User: The target is a peptidoglycan-binding protein from an unclassified Streptomyces, possibly just one domain of it.

Target sequence: MSRTKSFAPRAAVVATLLAASLATATPASAAGPVSGTWGDNPMLCATSSCVKNGNIVRMWQTILHGDDLYDDIDGVFGPNTAAATVKWQKAHGLANDADGWVGPNTWNKAYSWVTSHLYVTVPGEGSHYTWNWNGYESVYFIKASTTGVWEFNSDIDPTWRTATW

Starting nanobody, numbered sequentially along the chain: QVQLVESGGGLVQAGGSLRLSCAASGITGPINMMAWYRQDPGKQRALVARIIGDVNARYDDSVKGRFTISRDNAKNTVHLQMNSLKPEDTAVYYCNANVFAERKSYWGQGTQVTVSS

Modelled complex:
Amino acid sequence: MSRTKSFAPRAAVVATLLAASLATATPASAAGPVSGTWGDNPMLCATSSCVKNGNIVRMWQTILHGDDLYDDIDGVFGPNTAAATVKWQKAHGLANDADGWVGPNTWNKAYSWVTSHLYVTVPGEGSHYTWNWNGYESVYFIKASTTGVWEFNSDIDPTWRTATW
Amino acid sequence: QVQLVESGGGLVQAGGSLRLSCAASGITGPINMMAWYRQDPGKQRALVARIIGDVNARYDDSVKGRFTISRDNAKNTVHLQMNSLKPEDTAVYYCNANVFAERKSYWGQGTQVTVSS
Repeated sequence: MSRTKSFAPRAAVVATLLAASLATATPASAAGPVSGTWGDNPMLCATSSCVKNGNIVRMWQTILHGDDLYDDIDGVFGPNTAAATVKWQKAHGLANDADGWVGPNTWNKAYSWVTSHLYVTVPGEGSHYTWNWNGYESVYFIKASTTGVWEFNSDIDPTWRTATW
Repeated sequence: QVQLVESGGGLVQAGGSLRLSCAASGITGPINMMAWYRQDPGKQRALVARIIGDVNARYDDSVKGRFTISRDNAKNTVHLQMNSLKPEDTAVYYCNANVFAERKSYWGQGTQVTVSS
């Protein structure tokens, strides 16, 4: 991981270190795209303390859509997305964490859920994941074989996107 | 060059029928999904119906029982049979072809459907 995808503090500095006060702009250098595993993804929620807009929110809304919990894939994490997130968390064994916030536990559960639906691996292209709800595939995820970058798409939002924020 | 060409739109009285067609050309691999979307002024395009392969269809609730999507995979052509049309069905309808191997979906230019009361 990048520990600083959203800005990590450093280890405690011995007090008297002189003027290592770099008012460094925290390097919010790359905000995605999501690659590899999802445990280091930013926290999503409806408040300003989280990422609440962008393609990473569309990625999450696509996961909710795959389980028939959400259809307004607009990249805006509002109260309706939060309510659908609570339902998803409860349905996926996270009832003690069902606060409507997509933190590391929710992202890791979603990673396991999505990757349990491997459809095919295409050499030179990537691994394709899709799952059925009531017999209808509605969401599609591809992890690129060389970069590990995730692309996603759905029947209601057919633009292929990477998850940036 | 990829082209999706819609046809079959027009003006129809409420209760009437239209059949939209869309032919995709210039796509060299399998088209995984074909679909029809509608767009109302100032809004995002919304899924009306989609078909995966030639039998796996899904419909928006507002059109179930009135609209039927069908596809001829050998011709890369998708159709939308629109029966019992209502004024609220008035919109621009767009064809989409989703090609997973390319990581692309392709859009037609749209065809106007107008249902008068």

Reply: All structures and effects of substitutions here are computed predictions, not measurements.

User: In CDR3, the binder's R103 forms salt bridges with the target's E125 and E151 and lies against I142 and W160. Does R to V at position 103 make the binder stickier?

Reply: No, it is predicted to be far less sticky, with no reliable pose. Valine probably lacks both the charge and the reach for those glutamates.

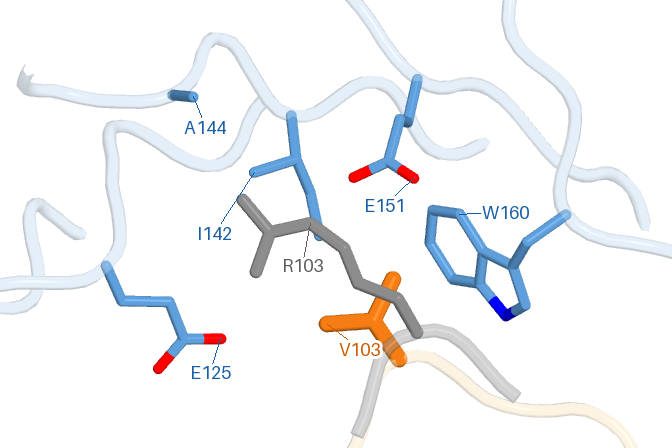
R to V at position 103, overlaid on the earlier pose, with the old side chain gray, the new one orange and target E125, I142, E151 and W160 blue. Here and below, any dashes link polar atoms that lie close in one sampled model; only those that persist from model to model count as bonds in the text.

User: The binder's R50, in CDR2, pairs with target D155 and hydrogen-bonds to the backbone of E137. How does R to T at position 50 affect the favourability of binding?

Reply: Predicted favourability drops sharply. The model cannot place this variant confidently, likely because short, neutral threonine gives up the salt bridge.

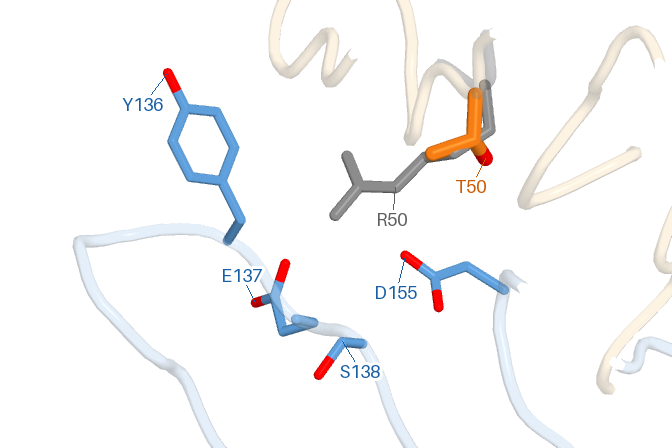
R to T at position 50, overlaid on the earlier pose near target E137 and D155.

User: The binder's F100, in CDR3, rests on target Y140 and W160. Is F to N at position 100 an improvement or a regression?

Reply: A large predicted regression, leaving the pose uncertain. A polar amide is probably a poor partner for those aromatic rings.

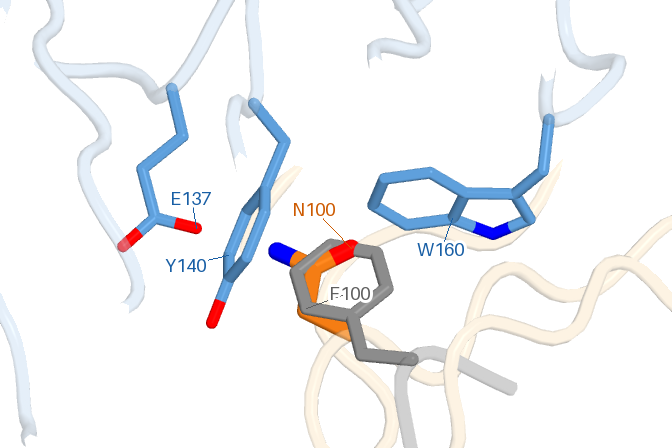
F to N at position 100, with target Y140 and W160.

User: The binder's P30, in CDR1, has no consistent target contact. Is P to S at position 30 tolerated without loss of affinity?

Reply: No, predicted affinity falls and the pose becomes unreliable. Contacts don't explain this. The starting sequence remains the best design so far.

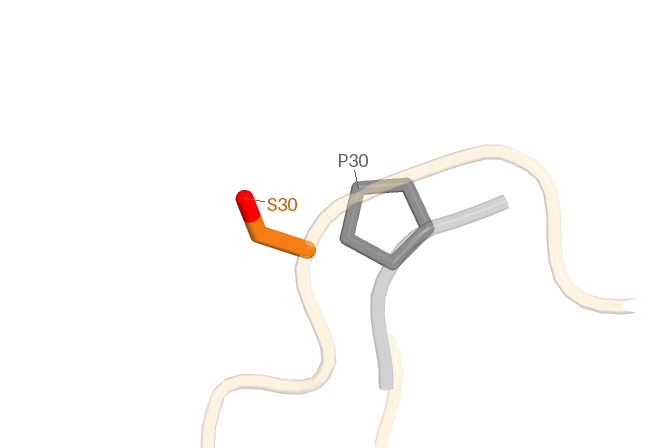
P to S at position 30, with no target residue close enough to draw.

User: Take N to D at position 32 together with F to V at position 100. The binder's N32, in CDR1, has no stable contact, while F100 meets target Y140 and W160. Does this variant or the best design so far bind more tightly?

Reply: The variant, by prediction, so both substitutions carry forward. V100 still sits against both rings, D32 only grazes Y140, and the binder's R50 loses its hydrogen bond to target E137. Position 100 seems to need a nonpolar side chain, though not necessarily a ring. Neither substitution can be credited alone.

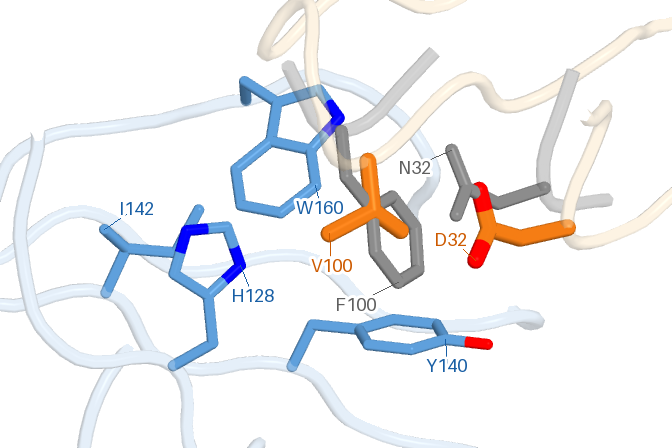
N to D at position 32 and F to V at position 100, with target Y140 and W160.

User: The binder's S105, in CDR3, touches target P158 and hydrogen-bonds to its backbone. Quick check on S to F at position 105: gain, loss or wash?

Reply: A large predicted loss, with no dependable pose. Phenylalanine has no hydroxyl for that bond and may crowd the target's loop.

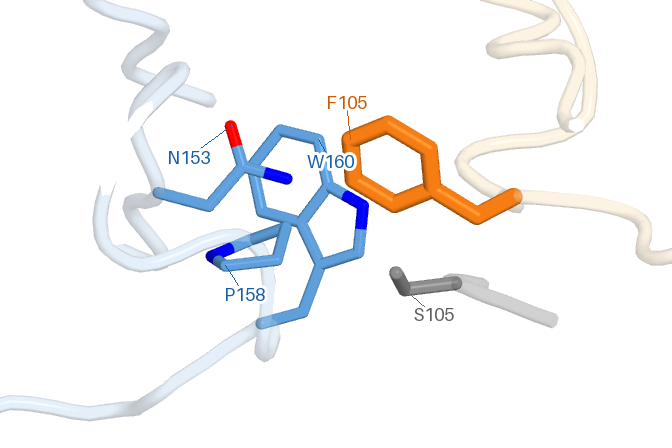
S to F at position 105, with target N153, P158 and W160.

User: The binder's R58, in CDR2, began with salt bridges to target D68 and D155 but now only brushes them. Does R to K at position 58 make the binder stickier?

Reply: Yes, it is predicted to be stickier and becomes the best design so far. K58 forms a salt bridge with D155 and leans on target Y136. The slimmer lysine may fit more easily beside an aspartate already paired with the binder's R50.

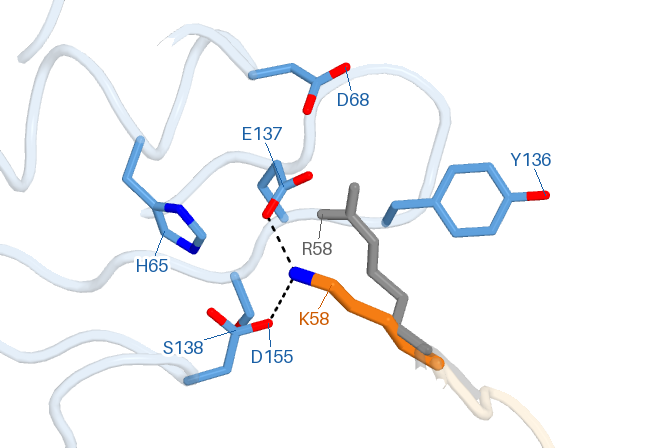
R to K at position 58, with target D68, Y136 and D155.

User: How is the favourability of binding affected by R to S at position 50 plus R to I at position 103? The binder's R50 pairs with target D155, while R103 pairs with E151 and contacts I142 and W160.

Reply: It goes far down in the prediction, and no convincing pose emerges. Removing two positive charges opposite acidic residues is the likely cause, though each one's share is unknown.

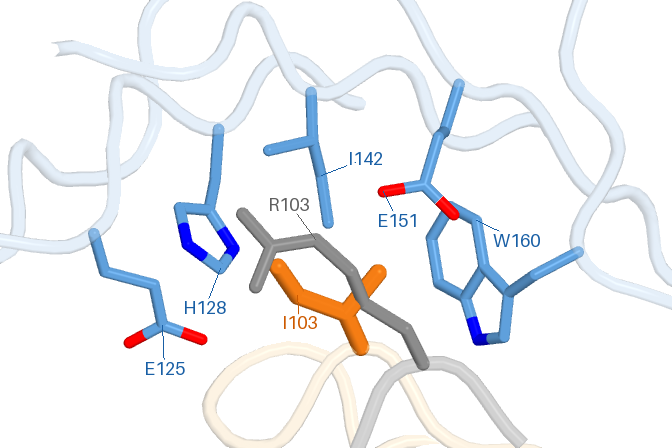
R to I at position 103, with target E125, I142, E151 and W160.

User: In CDR3, the binder's N98 hydrogen-bonds to target N153 and W160, and S105 to the backbone of P158. Is N to Y at position 98 with S to R at position 105 an improvement or a regression?

Reply: A steep predicted regression, without a trustworthy pose. Both bulkier residues could disrupt close hydrogen bonds, but their effects can't be separated.

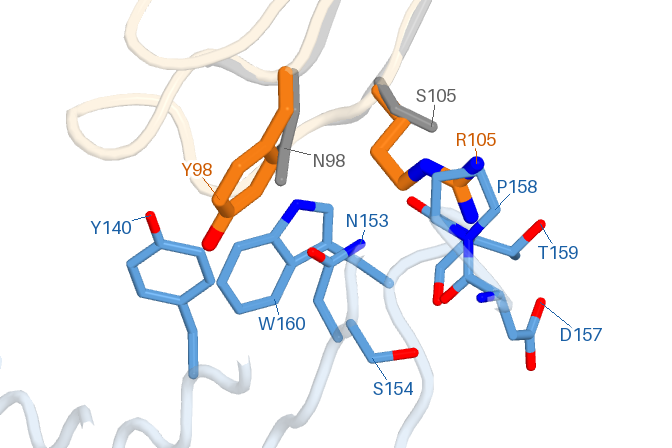
N to Y at position 98 and S to R at position 105, overlaid on the earlier pose near target N153, P158 and W160.

User: The binder's N96, in CDR3, lies against target P158, and R103 still meets I142, E151 and W160. Is N to I at position 96 with R to Y at position 103 tolerated?

Reply: No, much of the predicted affinity is lost and the placement is uncertain. Tyrosine cannot form the salt bridge to E151, which fits the earlier results at 103. The isoleucine's own effect is unresolved.

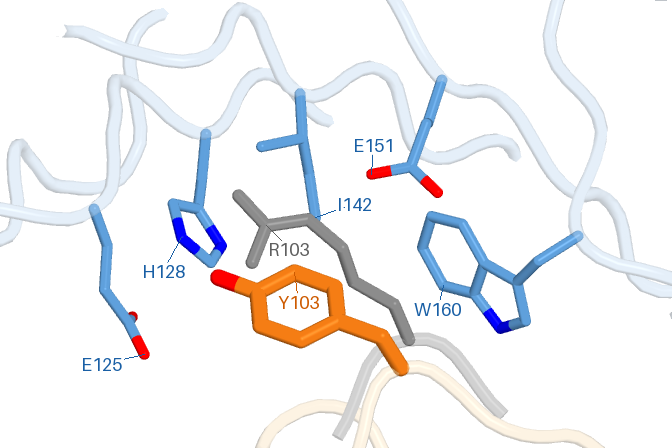
R to Y at position 103, overlaid on the earlier pose near target I142, E151 and W160.

User: Consider S to W at position 105, where the binder's serine bonds to the backbone of target P158. Which binds more tightly, this variant or the best design so far?

Reply: The best design so far, by a wide predicted margin. The variant has no settled pose. As with phenylalanine and perhaps arginine, there seems to be too little room.

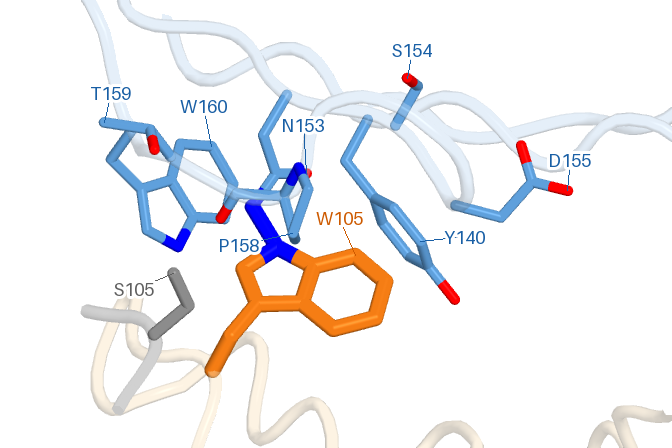
S to W at position 105, with target N153, P158 and W160.

User: The binder's R50 keeps its salt bridge with target D155. R to K at position 50: gain, loss or wash?

Reply: A heavy predicted loss, with the pose in doubt. Charge alone appears insufficient here, so arginine's reach or its flat, multi-donor tip probably matters.

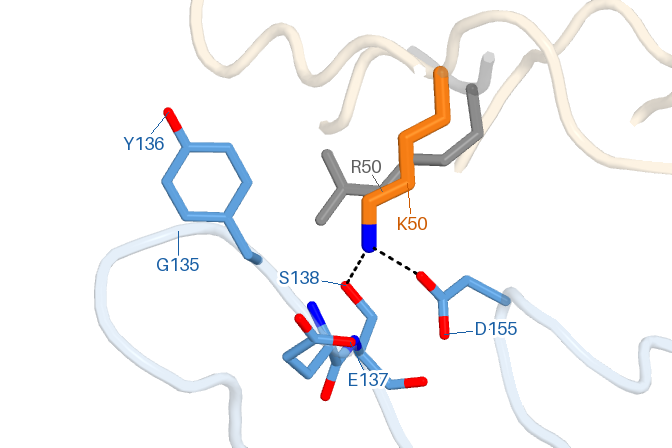
R to K at position 50, with target E137 and D155.

User: The binder's M33, in CDR1, rests against target D155. Does M to R at position 33 make the binder stickier?

Reply: Yes, far stickier in the prediction, making this the best design so far. R33 keeps the D155 contact and adds hydrogen bonds to target N153 and the backbone of S154. Arginine likely suits this polar, acidic patch because it offers hydrogen-bond donors that methionine lacks.

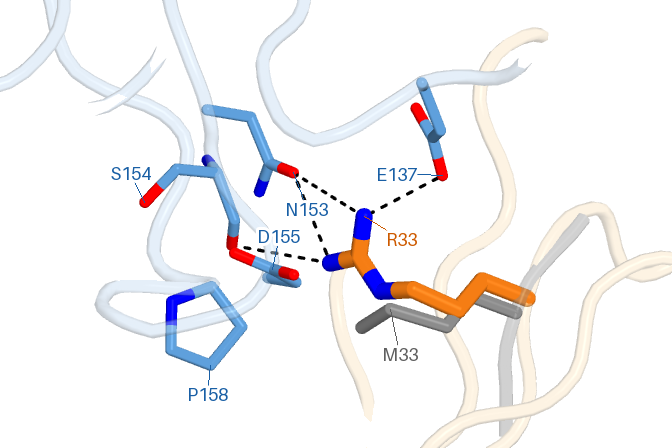
M to R at position 33, with target N153, S154 and D155.

User: What do R to A at position 33 and N to F at position 96 together do to the favourability of binding? The binder's R33 engages target N153, S154 and D155, and N96 touches P158.

Reply: Predicted favourability falls steeply, and no firm pose is found. Alanine cannot make the arginine's hydrogen bonds, and phenylalanine may crowd P158. Either or both could be responsible.

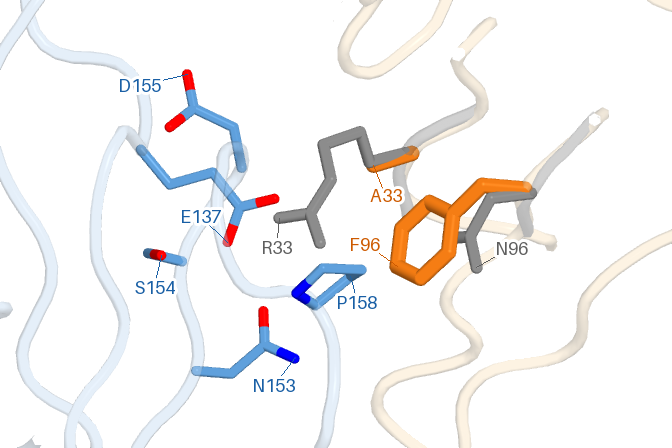
R to A at position 33 and N to F at position 96, overlaid on the earlier pose near target N153, S154, D155 and P158.

User: The binder's P30 still has no consistent target contact. On the best design so far, is P to S at position 30 an improvement or a regression?

Reply: Neither; it is predicted to perform on par, so proline stays. S30 makes no lasting contact either. The same substitution hurt the starting design, so its effect may depend on the rest of the interface.

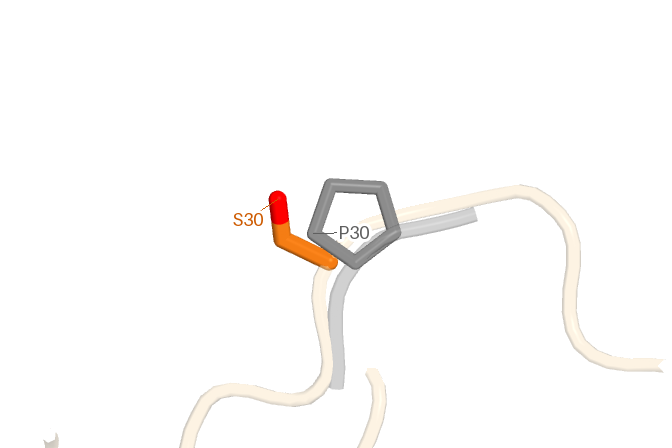
P to S at position 30, with no target residue within drawing range.

User: Which design is best overall, and what does this target want?

Reply: The best carries D32, R33, K58 and V100. It has a confidently modelled interface and is predicted to bind far better than the start.

Final sequence: QVQLVESGGGLVQAGGSLRLSCAASGITGPIDRMAWYRQDPGKQRALVARIIGDVNAKYDDSVKGRFTISRDNAKNTVHLQMNSLKPEDTAVYYCNANVVAERKSYWGQGTQVTVSS

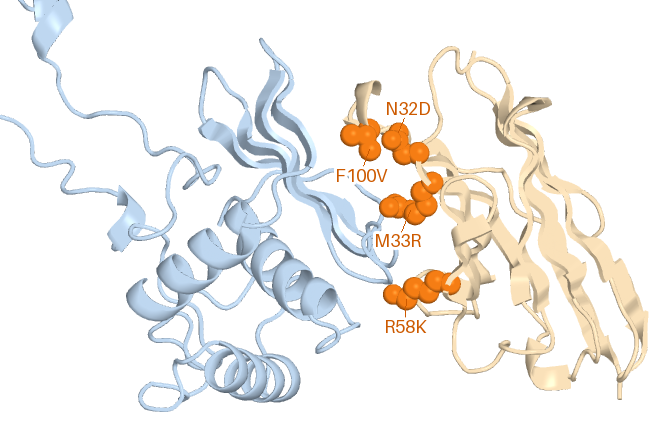
The final complex, with the target pale blue, the binder pale orange and the changed side chains as orange spheres.

The predictions favor positive side chains around the target's D155: arginine at binder position 50, lysine at 58, and arginine at 33, which also hydrogen-bonds to the strand residues N153 and S154. They favor another arginine at 103, pairing with target E125 and E151, and a nonpolar residue at 100 against target Y140 and W160.

Small polar residues suit the binder's N96, N98 and S105, facing target N153, P158 and W160, although 96 and 98 were only changed alongside other positions. The framework's Y37, L47 and W107 also contact the target's loop from D155 to P158 but were never varied.

The predictions argue against bulk at 105, asparagine at 100, and giving up the arginines at 50 or 103, even for lysine at 50.